# Designing a nanobody against a flavodoxin

A tyrosine in a surface loop of Limosilactobacillus flavodoxin offered both a broad ring to pack against and a hydroxyl for hydrogen bonding. The binder, a 126-residue nanobody, met this site mainly through its CDR2 and CDR3 loops. No binder described here was made or tested; all structures and binding effects were computed.

Target sequence: MNTLILYDTLYGHNFELGNFIHQTLLPSAIFLSFKEALQVKLDSINLLILCPCTYGEGQLTAPEEKFYNYLCQFSVPRLVYYIAGVGDKNFGPAKFANAVNTFDHQLRQHGASPLASSLKIDYEDLPAAQQTVTDEITNFLRKGRDSNH

Starting nanobody: QVQLQESGGGLVAAGGSLRLSCAASGNIFNIIIVGWYRQAPGKERELVASIISEGRAAYADSVKGRFTISRDNAKNTVYLAMASLKPEDTAVYYCAAADRNIRYGSPSKPKGYNYWGQGTQVTVSS

Predicted complex (target, then binder):
Amino acid sequence: MNTLILYDTLYGHNFELGNFIHQTLLPSAIFLSFKEALQVKLDSINLLILCPCTYGEGQLTAPEEKFYNYLCQFSVPRLVYYIAGVGDKNFGPAKFANAVNTFDHQLRQHGASPLASSLKIDYEDLPAAQQTVTDEITNFLRKGRDSNH
Amino acid sequence: QVQLQESGGGLVAAGGSLRLSCAASGNIFNIIIVGWYRQAPGKERELVASIISEGRAAYADSVKGRFTISRDNAKNTVYLAMASLKPEDTAVYYCAAADRNIRYGSPSKPKGYNYWGQGTQVTVSS
């Protein structure tokens, strides 16, 4: 299984989450920033994990926007994905971790299947959210072990 | 270290305008965000606006449409243009910044910033 984990971060929270997933759950995955992602051949990836940052009025960061535009060129019907993004609830529900919604909508539009519902995480709740992420990814991997994949 | 120096405060009539400046000096190349906070007497310090290094800005709902944060990289200065000022905008305004060594916090909380200016008073008269 070829897994790519991408993060973008302002305060390091999404790096911490992506690194936790990489080190603890998926040590063989490629772990890169969104800035580095455009150089990866997506057709070789089976599982995409996104830890996106949201800023401004609920916007993608510039590296995330470039990756979003790159994804628009492809149909990805065999791709499985999971999105867990840390944001700040104090900016209000319309803006809170909105990059999660943006990427979820895009990936579904281009044929990808989520391994679980996407997760918006307030930065103060990151420790508890790591357990949720662990449960979702571990459950997916356990089901995969019952096959020849 | 980074030093932040505010200027541009003063007394202004309701409906008026001011522009605050925050000049940064020192080891500025690692700054990831600059914010403007304000504190009225007896109230907690609150975020007014912030701008990240790539230029995206966020605003408190109470100032949206009236205030604009911007940056001038050549001068290492962040501005807060304040228009349609109201008496409730009266406060000490603080410039704040974080560098990439910050580990805990968020743009909406004072703990998310590790450098602070001394503040500049804005007083809006009725």

Numbering runs sequentially along each chain, without an antibody scheme. Mutations always refer to the binder. Each design was built on and compared with the template, the best design up to that point.

## 1. Ile52Asp and Lys109Arg

In CDR2, Ile52 packed against target Leu10 and Tyr55; in CDR3, Lys109 grazed target Asn90 and Tyr123. Modelling the mutations suggested poorer binding, and the template stayed.

Arg109 gained a hydrogen bond to target Tyr123 and a salt bridge to Glu124, but Asp52 scarcely reached its partners, and binder Ile33 and Pro107 lost their packing on Tyr55. Placing a charge against a nonpolar patch probably cost more than the arginine returned.

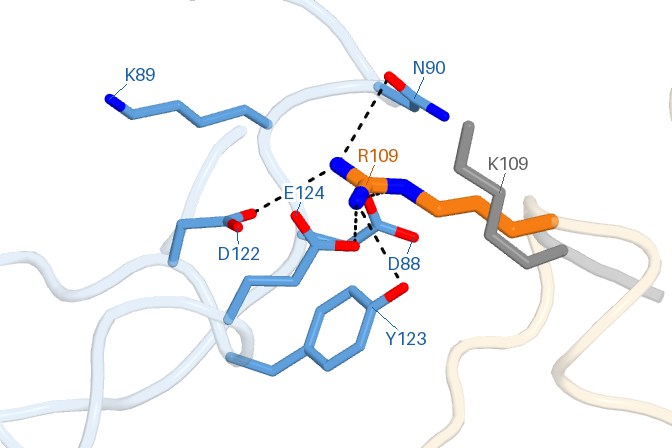
Lys109Arg near target Asn90, Tyr123 and Glu124, with the old side chain gray, the new one orange and target residues blue. Here and below, any dashes link polar atoms that lie close in one sampled model; only those that persist from model to model count as bonds in the text.

## 2. Ala58Ser and Ser108Thr

Ala58 in CDR2 lay against target Tyr55 and Gly56, while Ser108 in CDR3 hydrogen-bonded to target Asp88 and Asn90 and touched Phe91. Predicted affinity improved, and this design became the template.

Ser58 kept its packing and added a hydrogen bond to the Gly56 backbone. Thr108 lost the bond to Asn90 but kept the one to Asp88, and packed against all three neighbours. Either small addition, a hydroxyl or a methyl, could have improved the fit.

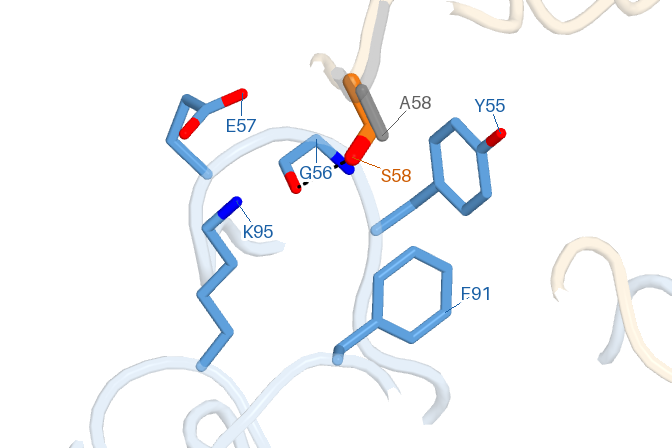
Ala58Ser beside target Tyr55, Gly56 and Glu57.

## 3. Pro107Tyr and Tyr113Val

Within CDR3, Pro107 nestled among target Tyr11, Tyr55 and Phe91, and Tyr113 brushed Tyr11. The model expected binding to fall sharply, so neither mutation was kept.

No reliable complex emerged. Proline is compact and stiffens a loop, so tyrosine may have crowded the aromatic cluster or changed the loop's shape, though Val113 could also have contributed.

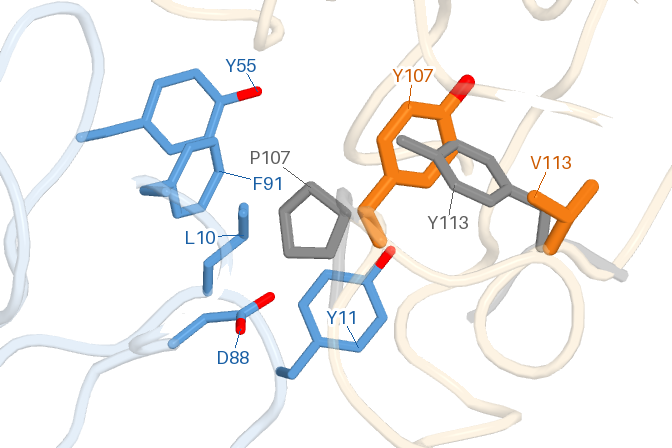
Pro107Tyr and Tyr113Val laid onto the template's pose, near target Tyr11, Tyr55 and Phe91.

## 4. Glu54Gln and Ser106Lys

Glu54 in CDR2 rested on target Thr61 and Ala62, hydrogen-bonding to the latter's backbone. Ser106 in CDR3 hydrogen-bonded to target Asp88 and touched Tyr123. The pair pushed predicted binding steeply downward and was dropped.

The binder could not be placed with confidence. Lysine might seem a natural partner for Asp88, but was perhaps too long for a space that serine fitted. Glutamine may also have accepted the backbone hydrogen bond less well.

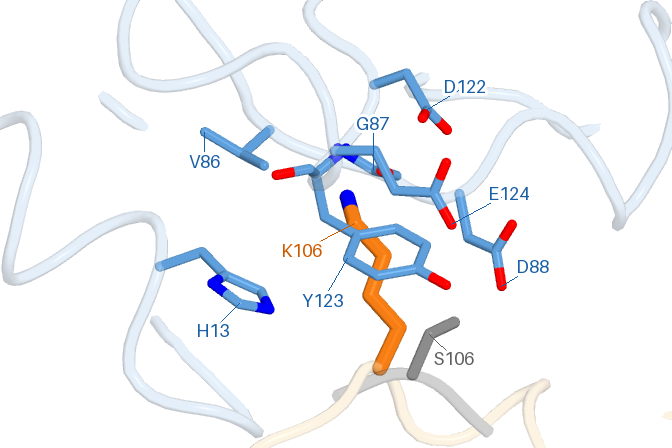
Ser106Lys laid onto the template's pose, near target Asp88, Tyr123 and Glu124.

## 5. Arg56Ile, Ser58Ala and Ile102Ala

Arg56 in CDR2 touched target Gln59, hydrogen-bonded to the Leu60 backbone and formed a salt bridge with Glu65. Ser58 bonded to target Gly56, and Ile102 in CDR3 packed on target Tyr11. The mutations were expected to weaken the complex greatly, and the template stood.

The pose was uncertain. Alanine at 58 had been tolerated at the start, so suspicion fell more on the β-branched Ile56 or on lost packing at 102.

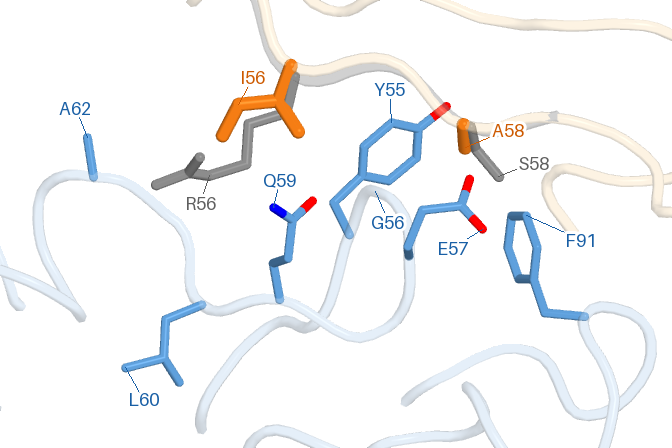
Arg56Ile and Ser58Ala laid onto the template's pose, near target Tyr55, Gly56, Gln59 and Leu60.

## 6. Tyr104His and Gly112Ala

In CDR3, Tyr104 only skimmed target His13, while the Gly112 backbone hydrogen-bonded to target Tyr11. The calculation suggested much poorer binding, and both mutations were discarded.

There was no dependable structure to inspect. Glycine permits backbone angles that other residues resist, so even a methyl at 112 might have distorted the loop; an effect of His104 could not be excluded.

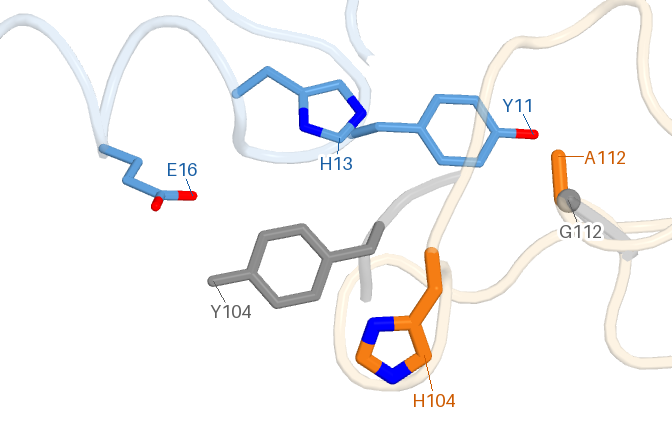
Tyr104His and Gly112Ala laid onto the template's pose, near target Tyr11 and His13.

## 7. Tyr59Gly and Ser106Leu

The backbone of Tyr59 in CDR2 hydrogen-bonded to target Glu57 and Lys95, and the Ser106 hydroxyl to target Asp88. Predicted affinity declined steeply from the template, which was retained.

Gly59 lost the bond to Lys95, and binder Ile33 slipped off target Tyr11. Leu106 still packed on Asp88 and Tyr123 but had no hydroxyl for the carboxylate. Both replacements tried at 106 thus pointed toward a small polar residue, although neither was tried alone.

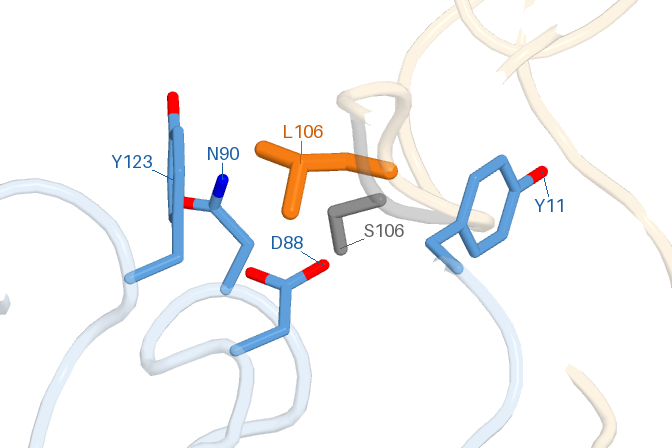
Ser106Leu beside target Asp88, Asn90 and Tyr123.

## 8. Arg56Leu, Tyr104Gly and Lys109Arg

Arg56 made its polar contacts with target Leu60 and Glu65, whereas Tyr104 and Lys109 hardly touched the target. The model expected binding to rise, and all three mutations entered the template.

Leu56 traded those polar contacts for packing on target Tyr55, Gly56 and Gln59. Gly104 remained peripheral, and Arg109 formed a salt bridge with target Glu124. Credit could not be divided, but the Glu65 salt bridge was evidently dispensable, so its loss alone was unlikely to explain design 5. Likewise, Asp52 now looked the likelier problem in design 1.

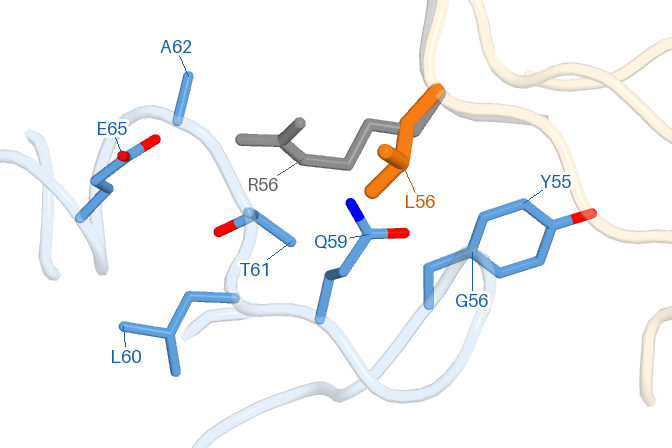
Arg56Leu among target Tyr55, Gly56, Gln59, Leu60 and Glu65.

## 9. Ser50Leu and Arg100Glu

Ser50 in CDR2 hydrogen-bonded to target Tyr55, while Arg100 in CDR3 had no lasting contact. The pair moved predicted binding upward and was carried forward.

Leu50 gave up the hydrogen bond and reached target Phe91, while binder Ile33, Leu56 and Ser58 shed some packing around Tyr55 and Gly56. Covering an aromatic ring with leucine plausibly outweighed these losses. Glu100 stayed clear of the target, though the charge reversal might have acted indirectly.

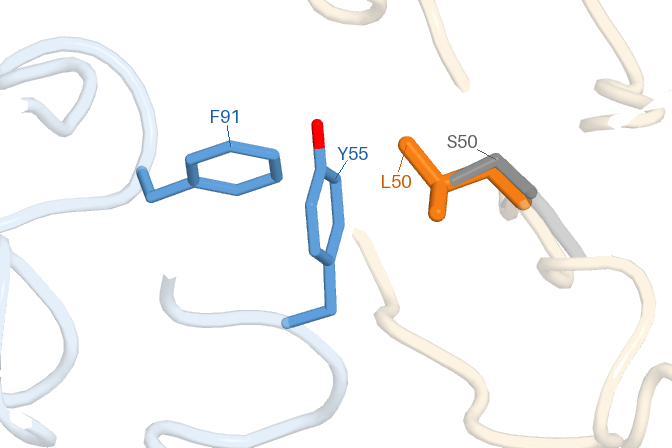
Ser50Leu beside target Tyr55 and Phe91.

## 10. Leu50Val, Gly104Gln and Pro107Tyr

Leu50 packed on target Phe91, Gly104 grazed target Tyr11 and His13, and Pro107 lay against Tyr11 and Phe91. The mutations were expected to weaken the complex markedly and were not adopted.

The shorter Val50 lost Phe91, and Gln104 barely reached the target. Tyr107 touched Tyr55 and Asp88 as well as proline's partners, yet wider contact need not mean better fit. As in design 3, replacing proline may have strained the loop.

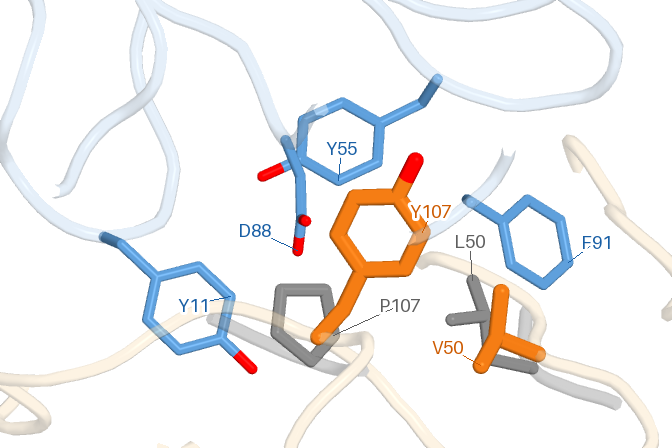
Pro107Tyr and Leu50Val among target Tyr11, Tyr55, Asp88 and Phe91.

## 11. Ala57Pro and Ile102Asp

Ala57 in CDR2 lightly touched target Gly56 and Glu57, and Ile102 leaned on target Tyr11. Modelling suggested poorer binding, leaving the template unchanged.

Both new residues kept the same partners, and binder Leu56 and Ala98 even gained packing, so the contacts did not explain the result. A carboxylate may simply have suited the Tyr11 ring less than isoleucine did.

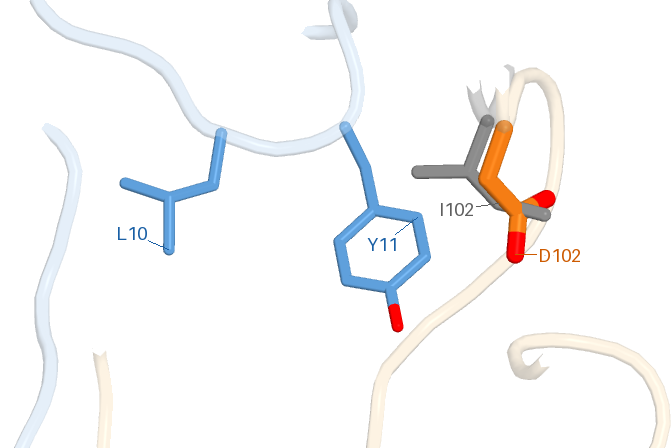
Ile102Asp beside target Leu10 and Tyr11.

## 12. Leu50Met, Thr108Leu and Arg109Asn

Leu50 rested on target Phe91. In this template, Thr108 hydrogen-bonded to both target Asp88 and Asn90 and packed on Phe91, while Arg109 only brushed the region around target Glu124. Predicted affinity dropped far below the template's, and the design was set aside.

No convincing pose was found. Removing the hydroxyl at 108 was a plausible cause, since leucine could satisfy neither polar partner, but the other mutations confounded that reading.

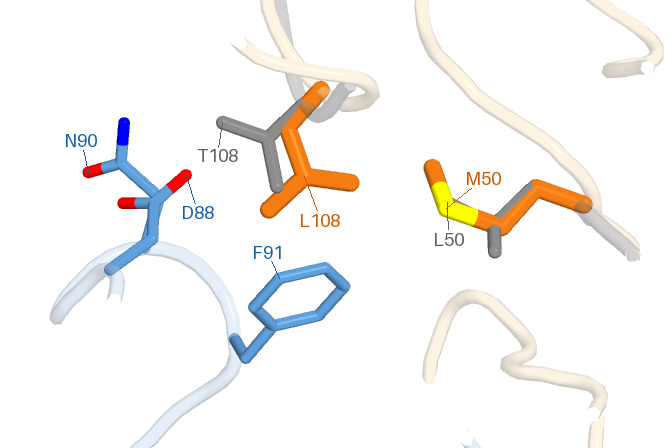
Thr108Leu and Leu50Met laid onto the template's pose, near target Asp88, Asn90 and Phe91.

## 13. Leu50Val, Ile52Phe and Arg109Tyr

Leu50 contacted target Phe91, Ile52 sat against target Leu10 and Tyr55, and Arg109 lay at the rim. The model expected binding to fall heavily, and none of these mutations was retained.

The binding geometry was unresolved. Valine had already fallen short of Phe91 in design 10, and phenylalanine may have been too bulky for isoleucine's place.

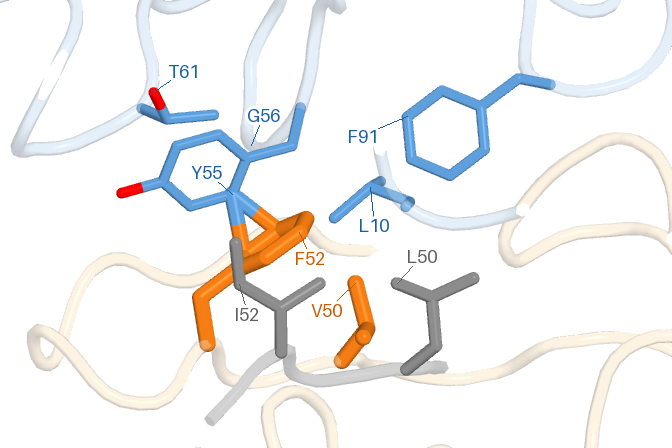
Ile52Phe and Leu50Val near target Leu10, Tyr55 and Phe91.

## 14. Glu54Thr, Ser58Gly and Tyr59His

Along CDR2, Glu54 hydrogen-bonded to the backbone of target Ala62 and Ser58 to that of target Gly56, while the Tyr59 backbone engaged target Glu57 and Lys95. The changes pushed predicted binding downward, so the template held.

His59 preserved the backbone bonds, but Thr54 lost steady contact and Gly58 lost its hydrogen bond. Those losses probably outweighed renewed packing of binder Pro107 on target Tyr55.

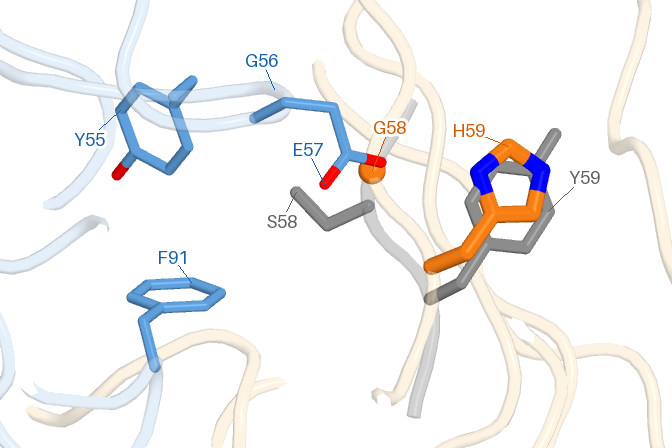
Tyr59His and Ser58Gly near target Tyr55, Gly56 and Glu57.

## 15. Gly104Tyr and Thr108Pro

Gly104 sat loosely by target Tyr11 and His13, while Thr108 bonded to target Asp88 and Asn90. The pair was expected to weaken the complex severely and was not kept.

No trustworthy pose resulted. Earlier templates had accommodated Tyr104, making Pro108 the stronger suspect: it removed the hydroxyl and constrained the backbone right after another proline.

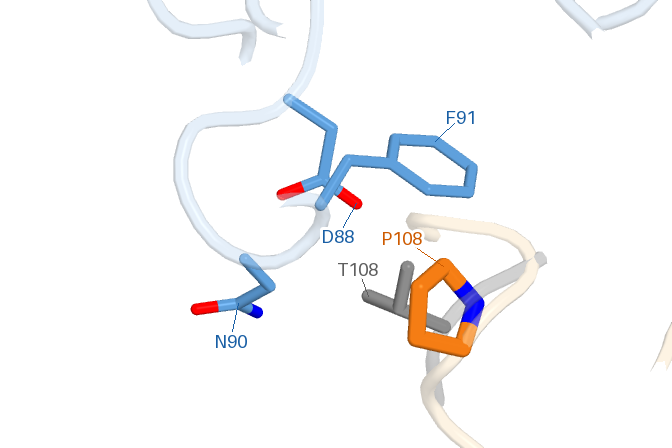
Thr108Pro laid onto the template's pose, near target Asp88, Asn90 and Phe91.

## What this target wants from a binder

Design 9 was the best overall, with a confidently modelled interface and far better predicted binding than the start. It carried Ser50Leu, Arg56Leu, Ala58Ser, Arg100Glu, Tyr104Gly, Ser108Thr and Lys109Arg.

Final nanobody: QVQLQESGGGLVAAGGSLRLSCAASGNIFNIIIVGWYRQAPGKERELVALIISEGLASYADSVKGRFTISRDNAKNTVYLAMASLKPEDTAVYYCAAADENIRGGSPTRPKGYNYWGQGTQVTVSS

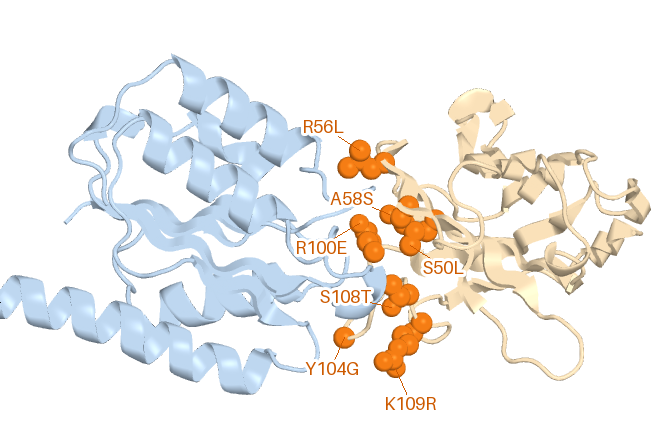
The final complex, with the target pale blue, the binder pale orange and side chains that differ from the start as orange spheres.

Because mutations came in groups, the preferences at single positions remained inferences. The predictions favored aliphatic side chains on the target's nonpolar patch: binder Leu50 on Phe91, Ile52 on Leu10 and Tyr55, Leu56 on Tyr55, Ile102 on Tyr11, and Pro107 against Tyr11 and Phe91.

Around that patch, they favored small hydroxyl residues, with binder Ser106 facing Asp88, Thr108 facing Asp88 and Asn90, and Ser58 facing the Gly56 backbone. They also favored keeping binder Glu54 for the Ala62 backbone, along with the backbone hydrogen bonds of binder Tyr59 and Gly112.

The changes to avoid, by these predictions, were aspartate at 52 or 102, aromatic bulk at 52 or 107, shortening Leu50, and losing the hydroxyl at 106 or 108.